Client: My target is a bacterial toxin, or possibly one domain of it. Where does my 68-residue minibinder sit?

Target: MRFQYDPAKAVSNLRKHGVSFADAEGVFYDPLAIHRLEPDSIDEERFVAVGMGSAGEILVVIYTLRDEEIRIISARHATRHEVKSYEN

Starting binder: QKDEELINKTLRAAKLKALKAKGNEKEKEKIAEEGLKGFEELMEKFKGSKELQKLIKVLMIIFKNFIQ

Structure prediction before any mutation:
């Protein structure tokens, strides 16, 4: 599976959220991951994936598609509510 | 949200079938074809919603990458 991202965004995301984009890529290999269109996206449509990252924690990953490749925009740990939604 | 649930359940079922076929290339090809047909049926079912069609198209690509 092919991924793109802005290296500067990957660095700032790790500093801000403690989540690497390498870990976030794992969500796209999680067969139980849930995907939806991001509400309120105006310019370019973004998608949300909720699933298990490579380090074994549930993440929320914002992404888009570029040339049929996944472009990771941001990643963070799921809240308790989001984890429950994923488990149901 | 029921429509998004159906789309995600379709993806999940296709991914789980693909995992069960691991190591069997002929079965993987069959499951890939069946999964993509399932997504094409969803595209027709939700042809009245550009938002849902965009989600289905994304998930078709994710499934293609998931299976190989």
């Amino acid at each position: 599976m092919r991924f793109q991202y802005d290296p500067a965004k990957a660095v700032s995301n790790l500093r801000k959220h403690g989540v690497s984009f390498a870990d976030a890529e794992g969500v796209f290999y999680d067969p139980l991951a849930i995907h939806r269109l991001e509400p309120d996206s105006i310019d370019e449509e973004r998608f949300v994936a909720v699933g298990m990252g490579s380090a074994g924690e549930i993440l929320v990953v914002i992404y888009t598609l570029r040339d049929e490749e996944i472009r990771i925009i941001s990643a963070r740990h799921a809240t308790r509510h989001e984890v429950k939604s994923y488990e149901n | 949200q029921k429509d998004e649930e159906l789309i995600n359940k379709t993806l999940r079922a296709a991914k789980l079938k693909a995992l069960k076929a691991k190591g069997n290339e002929k079965e993987k090809e069959k499951i890939a074809e069946e999964g993509l047909k399932g997504f094409e049926e969803l595209m027709e079912k939700f042809k009245g919603s550009k938002e849902l069609q965009k989600l289905i198209k994304v998930l078709m690509i994710i499934f293609k990458n998931f299976i190989q």

Consultant: Binder helix 1 lies along target residues Asp30 to His35. Helix 3 covers strand residues including His35, Phe47, Tyr63 and Leu65, and reaches Met1, Phe28 and Tyr29. All structures and effects on binding here are computed, not measured. Each variant mutates the template, meaning the best binder so far.

Client: How do lysine in place of Leu55 and tyrosine in place of Ile61 alter recognition?

Consultant: Predicted recognition worsens greatly. Leu55 rests against target His35, Arg36 and Phe47; lysine keeps only the Phe47 packing, while hydrogen-bonding to His35's backbone. Tyr61 adds a bond to target Glu68's backbone. Partly burying a charge may outweigh both bonds.

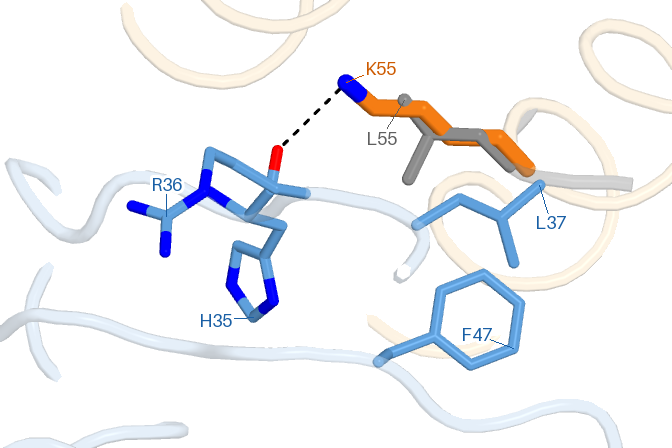
Lysine (orange) in place of Leu55 (gray), with target His35, Arg36 and Phe47 (blue). Dashes in these pictures mark polar contacts in a single prediction; the discussion ignores those that don't recur across predictions.

Client: With histidine in place of Asn8 and phenylalanine in place of Arg12, is binding tighter?

Consultant: No, it is predicted to be far weaker. His8 preserves the contacts with target Ile34 and His35, and Phe12 touches target Pro31 as well as Leu32, so the contacts don't explain the loss.

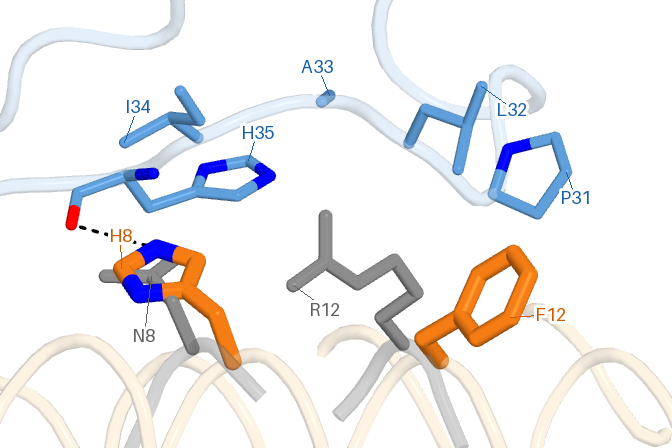
Histidine and phenylalanine in place of Asn8 and Arg12, along target Pro31 to His35.

Client: True or false: with threonine in place of Glu4 and aspartate in place of Glu51, binding falls below the template's.

Consultant: False; predicted binding improves, making this the template. Position 4 still only grazes the target, Asp51 still meets target Leu37, and binder Leu55 loses target Phe47. None of that clearly accounts for the gain.

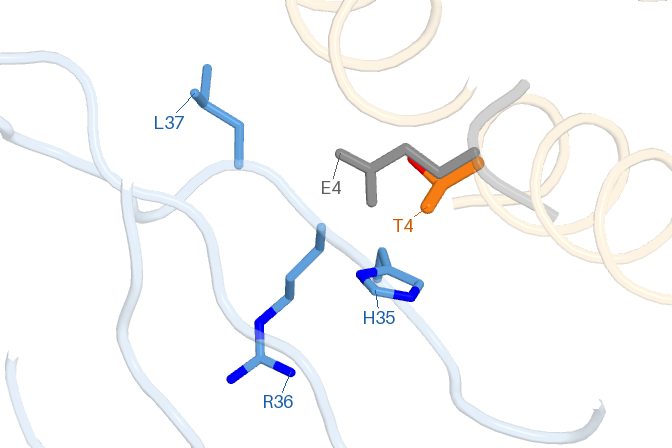
Threonine in place of Glu4, near target His35, Arg36 and Leu37.

Client: What do methionine in place of Val58 and leucine in place of Ile61 do to recognition?

Consultant: It worsens sharply in the prediction. Met58 meets the same target residues as valine, Phe47, Tyr63 and Leu65, but may crowd them. Leu61 keeps target Leu65 and loses Glu68.

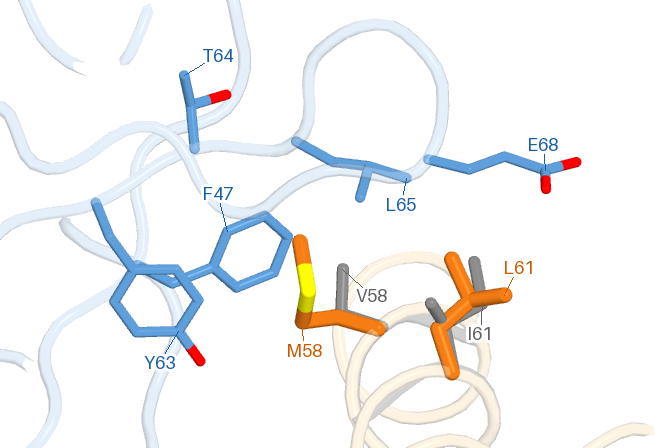
Methionine and leucine in place of Val58 and Ile61, with target Phe47, Tyr63, Leu65 and Glu68.

Client: Does the variant with glycine in place of Asp51 and lysine in place of Ile62 bind more tightly?

Consultant: No, far less tightly by prediction, and it cannot be placed reliably. Ile62 lies against target Phe28 and Tyr63, probably a poor home for a charge. Glycine removes the side chain touching target Leu37 and may loosen the helix.

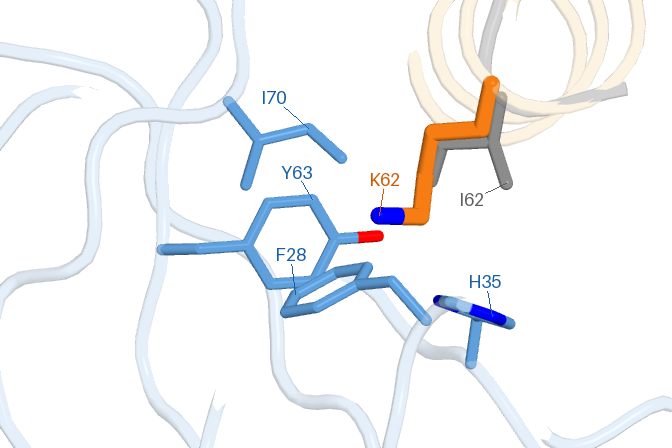
Lysine in place of Ile62, overlaid on the template's pose, with target Phe28 and Tyr63.

Client: True or false: phenylalanine in place of both Asn8 and Val58 weakens binding.

Consultant: True, predicted binding drops steeply, and the binder's placement is uncertain. Phenylalanine's side chain cannot make Asn8's hydrogen bond to target His35, and a ring at 58 may be too bulky.

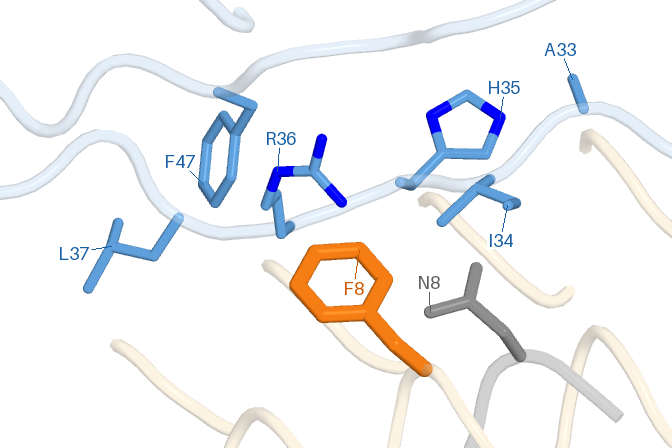
Phenylalanine in place of Asn8, near target Ile34 and His35.

Client: How does recognition respond to serine in place of Thr4 and tryptophan in place of Leu55?

Consultant: It is predicted to be about unchanged, so the template stays. Ser4 makes no lasting contact. Trp55 keeps target His35 and Arg36 and adds Phe47, perhaps offset by binder Asp51 leaving target Leu37 and nearing the like-charged Glu45.

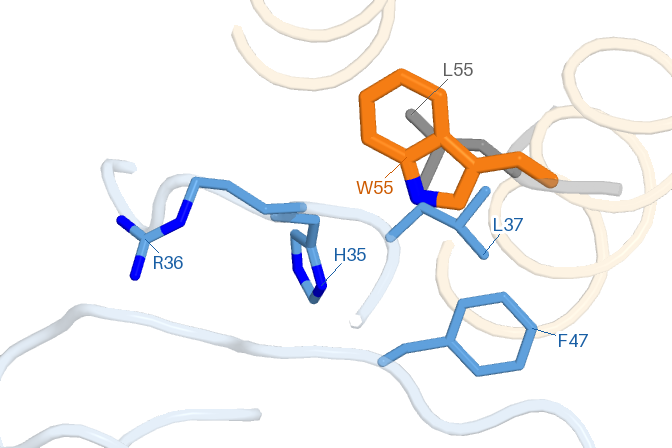
Tryptophan in place of Leu55, with target His35, Arg36 and Phe47.

Client: Is binding tighter with tyrosine in place of both Thr4 and Leu55?

Consultant: No, it is modelled as weaker. Tyr4 finds no steady partner. Tyr55 bonds to target His35's backbone and trades Arg36 for Leu37, while binder Asn8, Asp51 and Val58 each lose packing, suggesting a shifted fit.

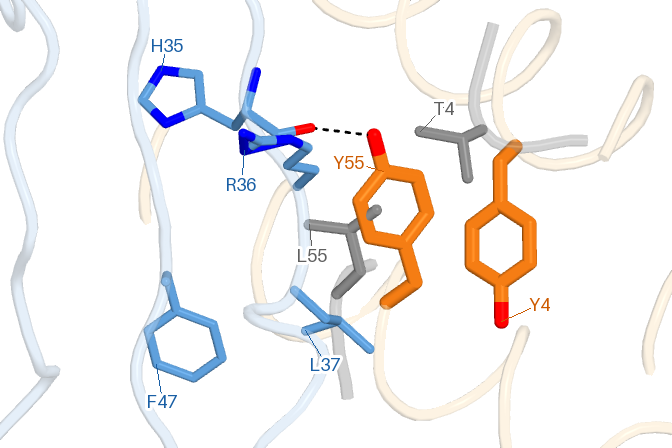
Tyrosines in place of Thr4 and Leu55, with target His35, Arg36 and Leu37.

Client: True or false: with glutamate in place of Val58 and glutamine in place of Ile62, the binder no longer matches the template.

Consultant: True, it is expected to bind far less well. Glu58 puts a charge against target Phe47, Tyr63 and Leu65. Gln62 exchanges packing against target Phe28 and Tyr63 for a hydrogen bond to Tyr63. This oily patch probably repays neither for shedding water.

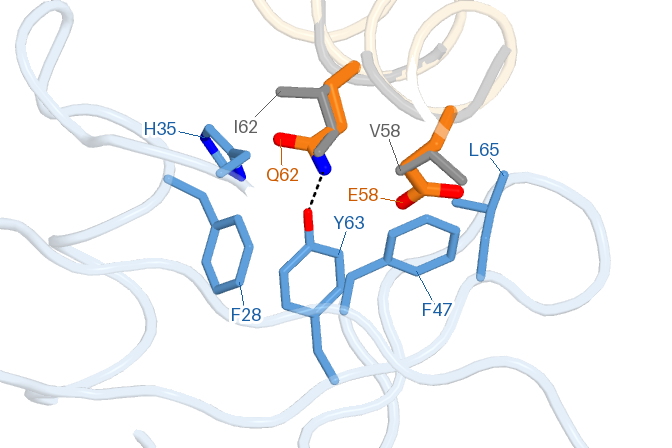
Glutamate and glutamine in place of Val58 and Ile62, with target Phe28, Phe47 and Tyr63.

Client: How do valine in place of Asn8 and isoleucine in place of Val58 affect recognition?

Consultant: Predicted recognition is much worse. Val8 loses target Ile34 and the His35 backbone bond, and helix 1 sheds contacts with target Pro31 and Leu32. Ile58 keeps valine's partners, though its extra bulk could contribute.

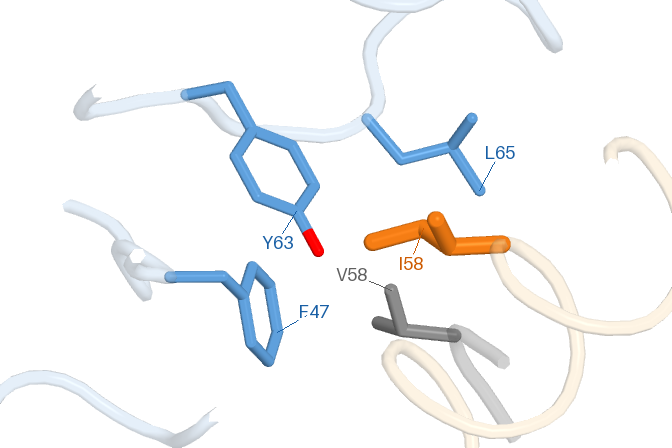
Isoleucine in place of Val58, with target Phe47, Tyr63 and Leu65.

Client: Do aspartate in place of Val58 and histidine in place of Leu59 tighten binding?

Consultant: No, computed binding is far weaker, with no dependable bound structure. Aspartate would bring charge to the hydrophobic patch, and histidine may not replace leucine's packing against target His35.

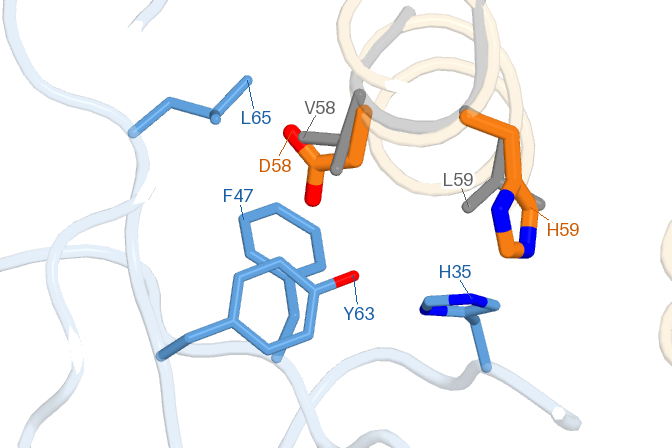
Aspartate and histidine in place of Val58 and Leu59, overlaid on the template's pose, with target His35, Phe47 and Tyr63.

Client: True or false: tyrosine in place of Leu55 with valine in place of Phe66 lowers affinity.

Consultant: True, predicted affinity falls. Tyr55 bonds to the backbone of target His35 and Arg36, but Val66 loses target Tyr29, and binder Asn8 and Arg12 lose packing. The added bonds apparently don't compensate.

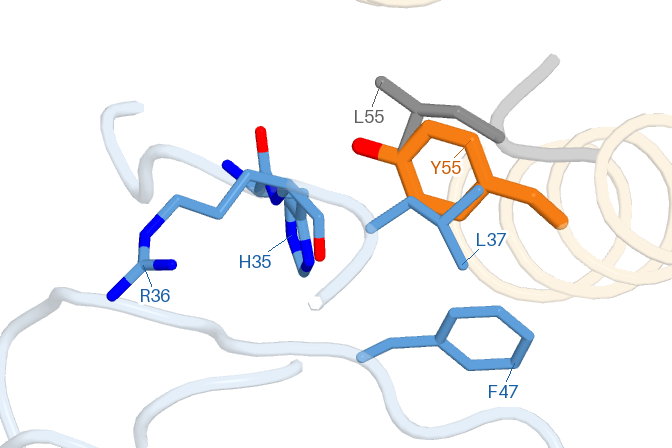
Tyrosine in place of Leu55, with target His35, Arg36, Leu37 and Phe47.

Client: How do alanine in place of Val58 and glutamine in place of Asn65 alter recognition?

Consultant: Predicted recognition improves, and this becomes the template. Ala58 touches only target Phe47, which binder Leu55 regains. The longer Gln65 keeps target Met1 and hydrogen-bonds to the backbone of Arg2 and Glu68. Added reach, reduced crowding or both could be responsible.

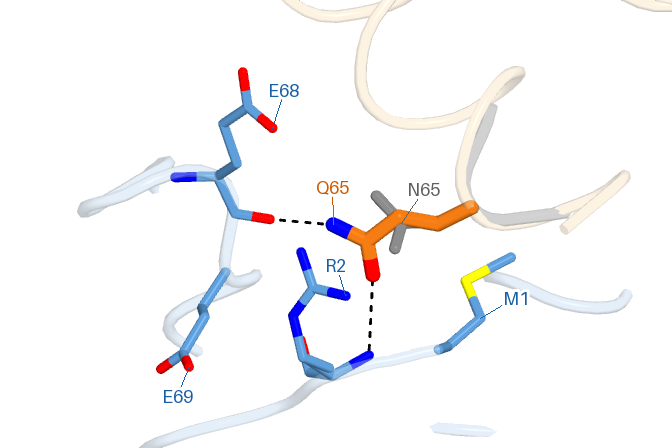
Glutamine in place of Asn65, with target Met1, Arg2 and Glu68.

Client: With glutamate in place of Met60 and asparagine in place of Gln65, is binding tighter?

Consultant: No, it is predicted to be about as tight, and the template stands. Neither residue at 60 steadily touches the target. Asn65 bonds to target Glu68 but not Arg2, hinting that the Arg2 bond is dispensable.

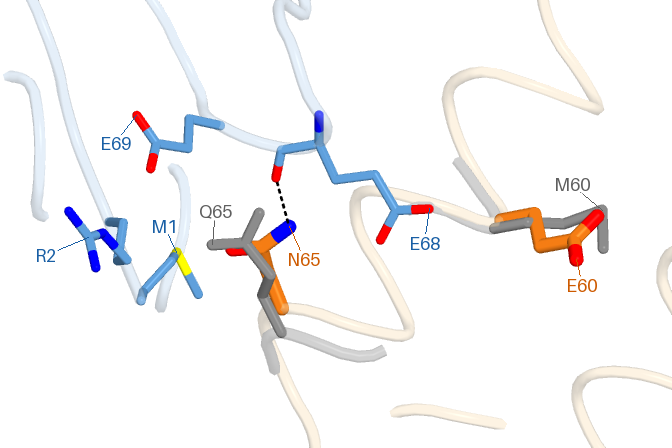
Glutamate and asparagine in place of Met60 and Gln65, with target Met1, Arg2 and Glu68.

Client: True or false: tryptophan in place of Asn8 and phenylalanine in place of Ile61 leave binding weaker.

Consultant: True, far weaker in the prediction. Phe61 adds target Glu69, but Trp8 loses the bond to target His35, and binder Gln65 loses its backbone bonds. The rings may disturb the fit.

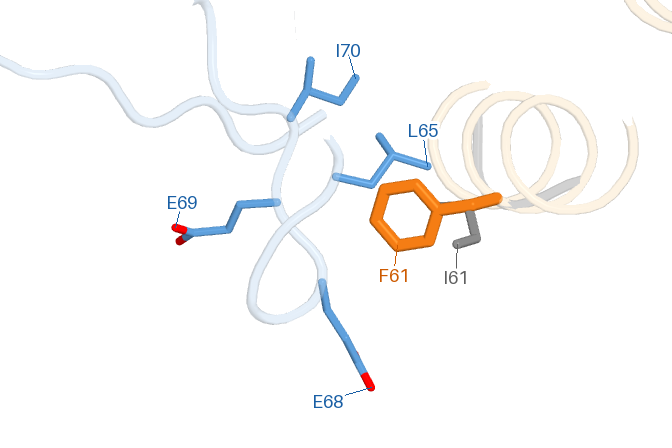
Phenylalanine in place of Ile61, with target Leu65, Glu68 and Glu69.

Client: What happens to recognition with valine in place of Leu16 and isoleucine in place of Phe66?

Consultant: Modelled recognition worsens greatly. Val16 still meets target Pro31, whereas Ile66 keeps target Met1 but loses Tyr29. That ring-to-ring contact may matter, though position 66 isn't tested alone.

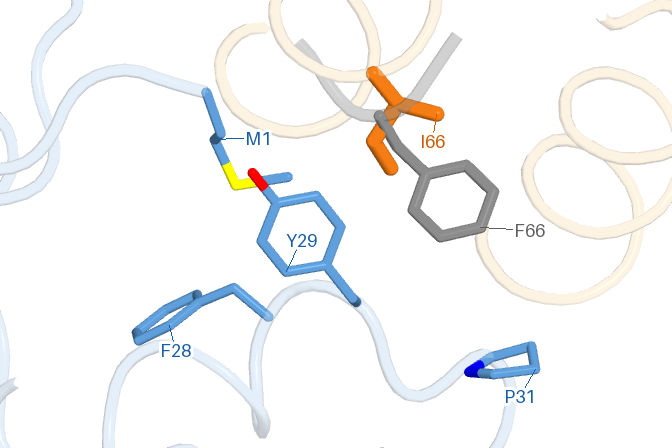
Isoleucine in place of Phe66, with target Met1 and Tyr29.

Client: Does the variant with histidine in place of Lys54 and tyrosine in place of Gln65 hold on more tightly?

Consultant: No, predicted binding is much weaker. His54 turns a salt bridge with target Glu45 into a hydrogen bond, and binder Asp51 now sits near that acid, possibly repelling it. Tyr65 loses the bond to target Arg2, and binder Phe66 loses target Met1.

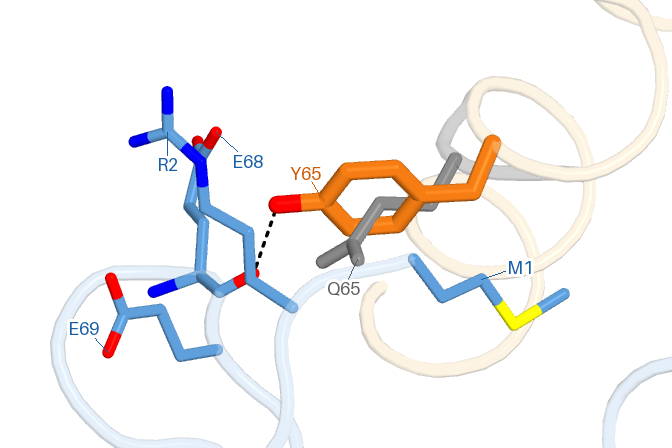
Tyrosine in place of Gln65, with target Met1, Arg2 and Glu68.

Client: True or false: with methionine in place of both Lys15 and Lys28, binding falls short of the template's.

Consultant: False; it is predicted to bind better, so both are kept. Met15 gives up a bond to target Asp30's backbone but packs against Tyr29 as well as Pro31, plausibly suiting those rings. Binder position 28, in helix 2, has no steady target contact, though an indirect contribution remains possible.

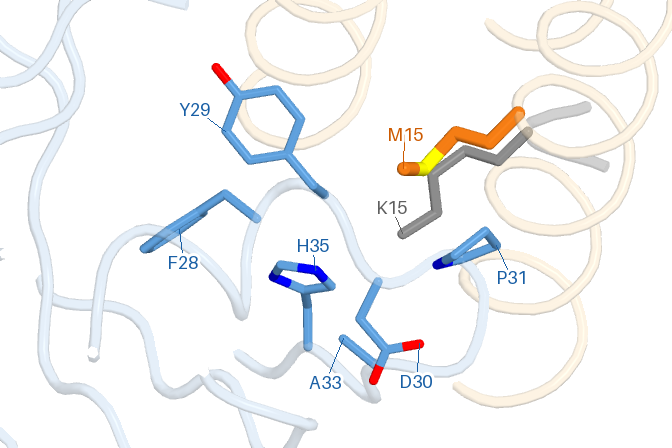
Methionine in place of Lys15, with target Tyr29, Asp30 and Pro31.

Client: Which design is best overall?

Consultant: That one, carrying Thr4, Met15, Met28, Asp51, Ala58 and Gln65. It is predicted to bind far better than the starting binder, with a confidently modelled interface.

Final binder: QKDTELINKTLRAAMLKALKAKGNEKEMEKIAEEGLKGFEELMEKFKGSKDLQKLIKALMIIFKQFIQ

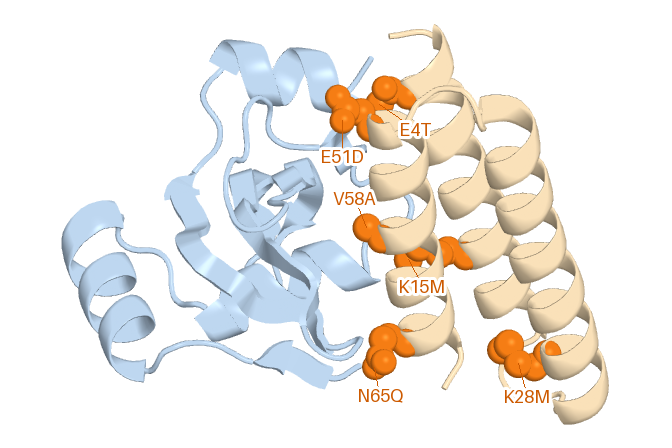
The final complex, target pale blue and binder pale orange, with mutated side chains as orange spheres.

Client: So what does this target want?

Consultant: Mutations come in pairs here, so preferences at single positions are inferences. The predictions favor a nonpolar face on helix 3: small alanine at 58 against target Phe47, isoleucines at 61 and 62 against target Leu65 and the Phe28–Tyr63 pair, and phenylalanine at 66 against target Tyr29. Leucines at 55 and 59 cover target His35, with tryptophan apparently tolerated at 55.

Around that face, they favor methionine at 15 against target Tyr29 and Pro31, lysine at 54 opposite target Glu45, and amides bonding to the target's backbone: asparagine at 8, and glutamine or asparagine at 65. They disfavor charges at 55, 58 or 62, tyrosine at 55, anything larger than valine at 58, rings at 8 or 61, and smaller branched side chains at 66.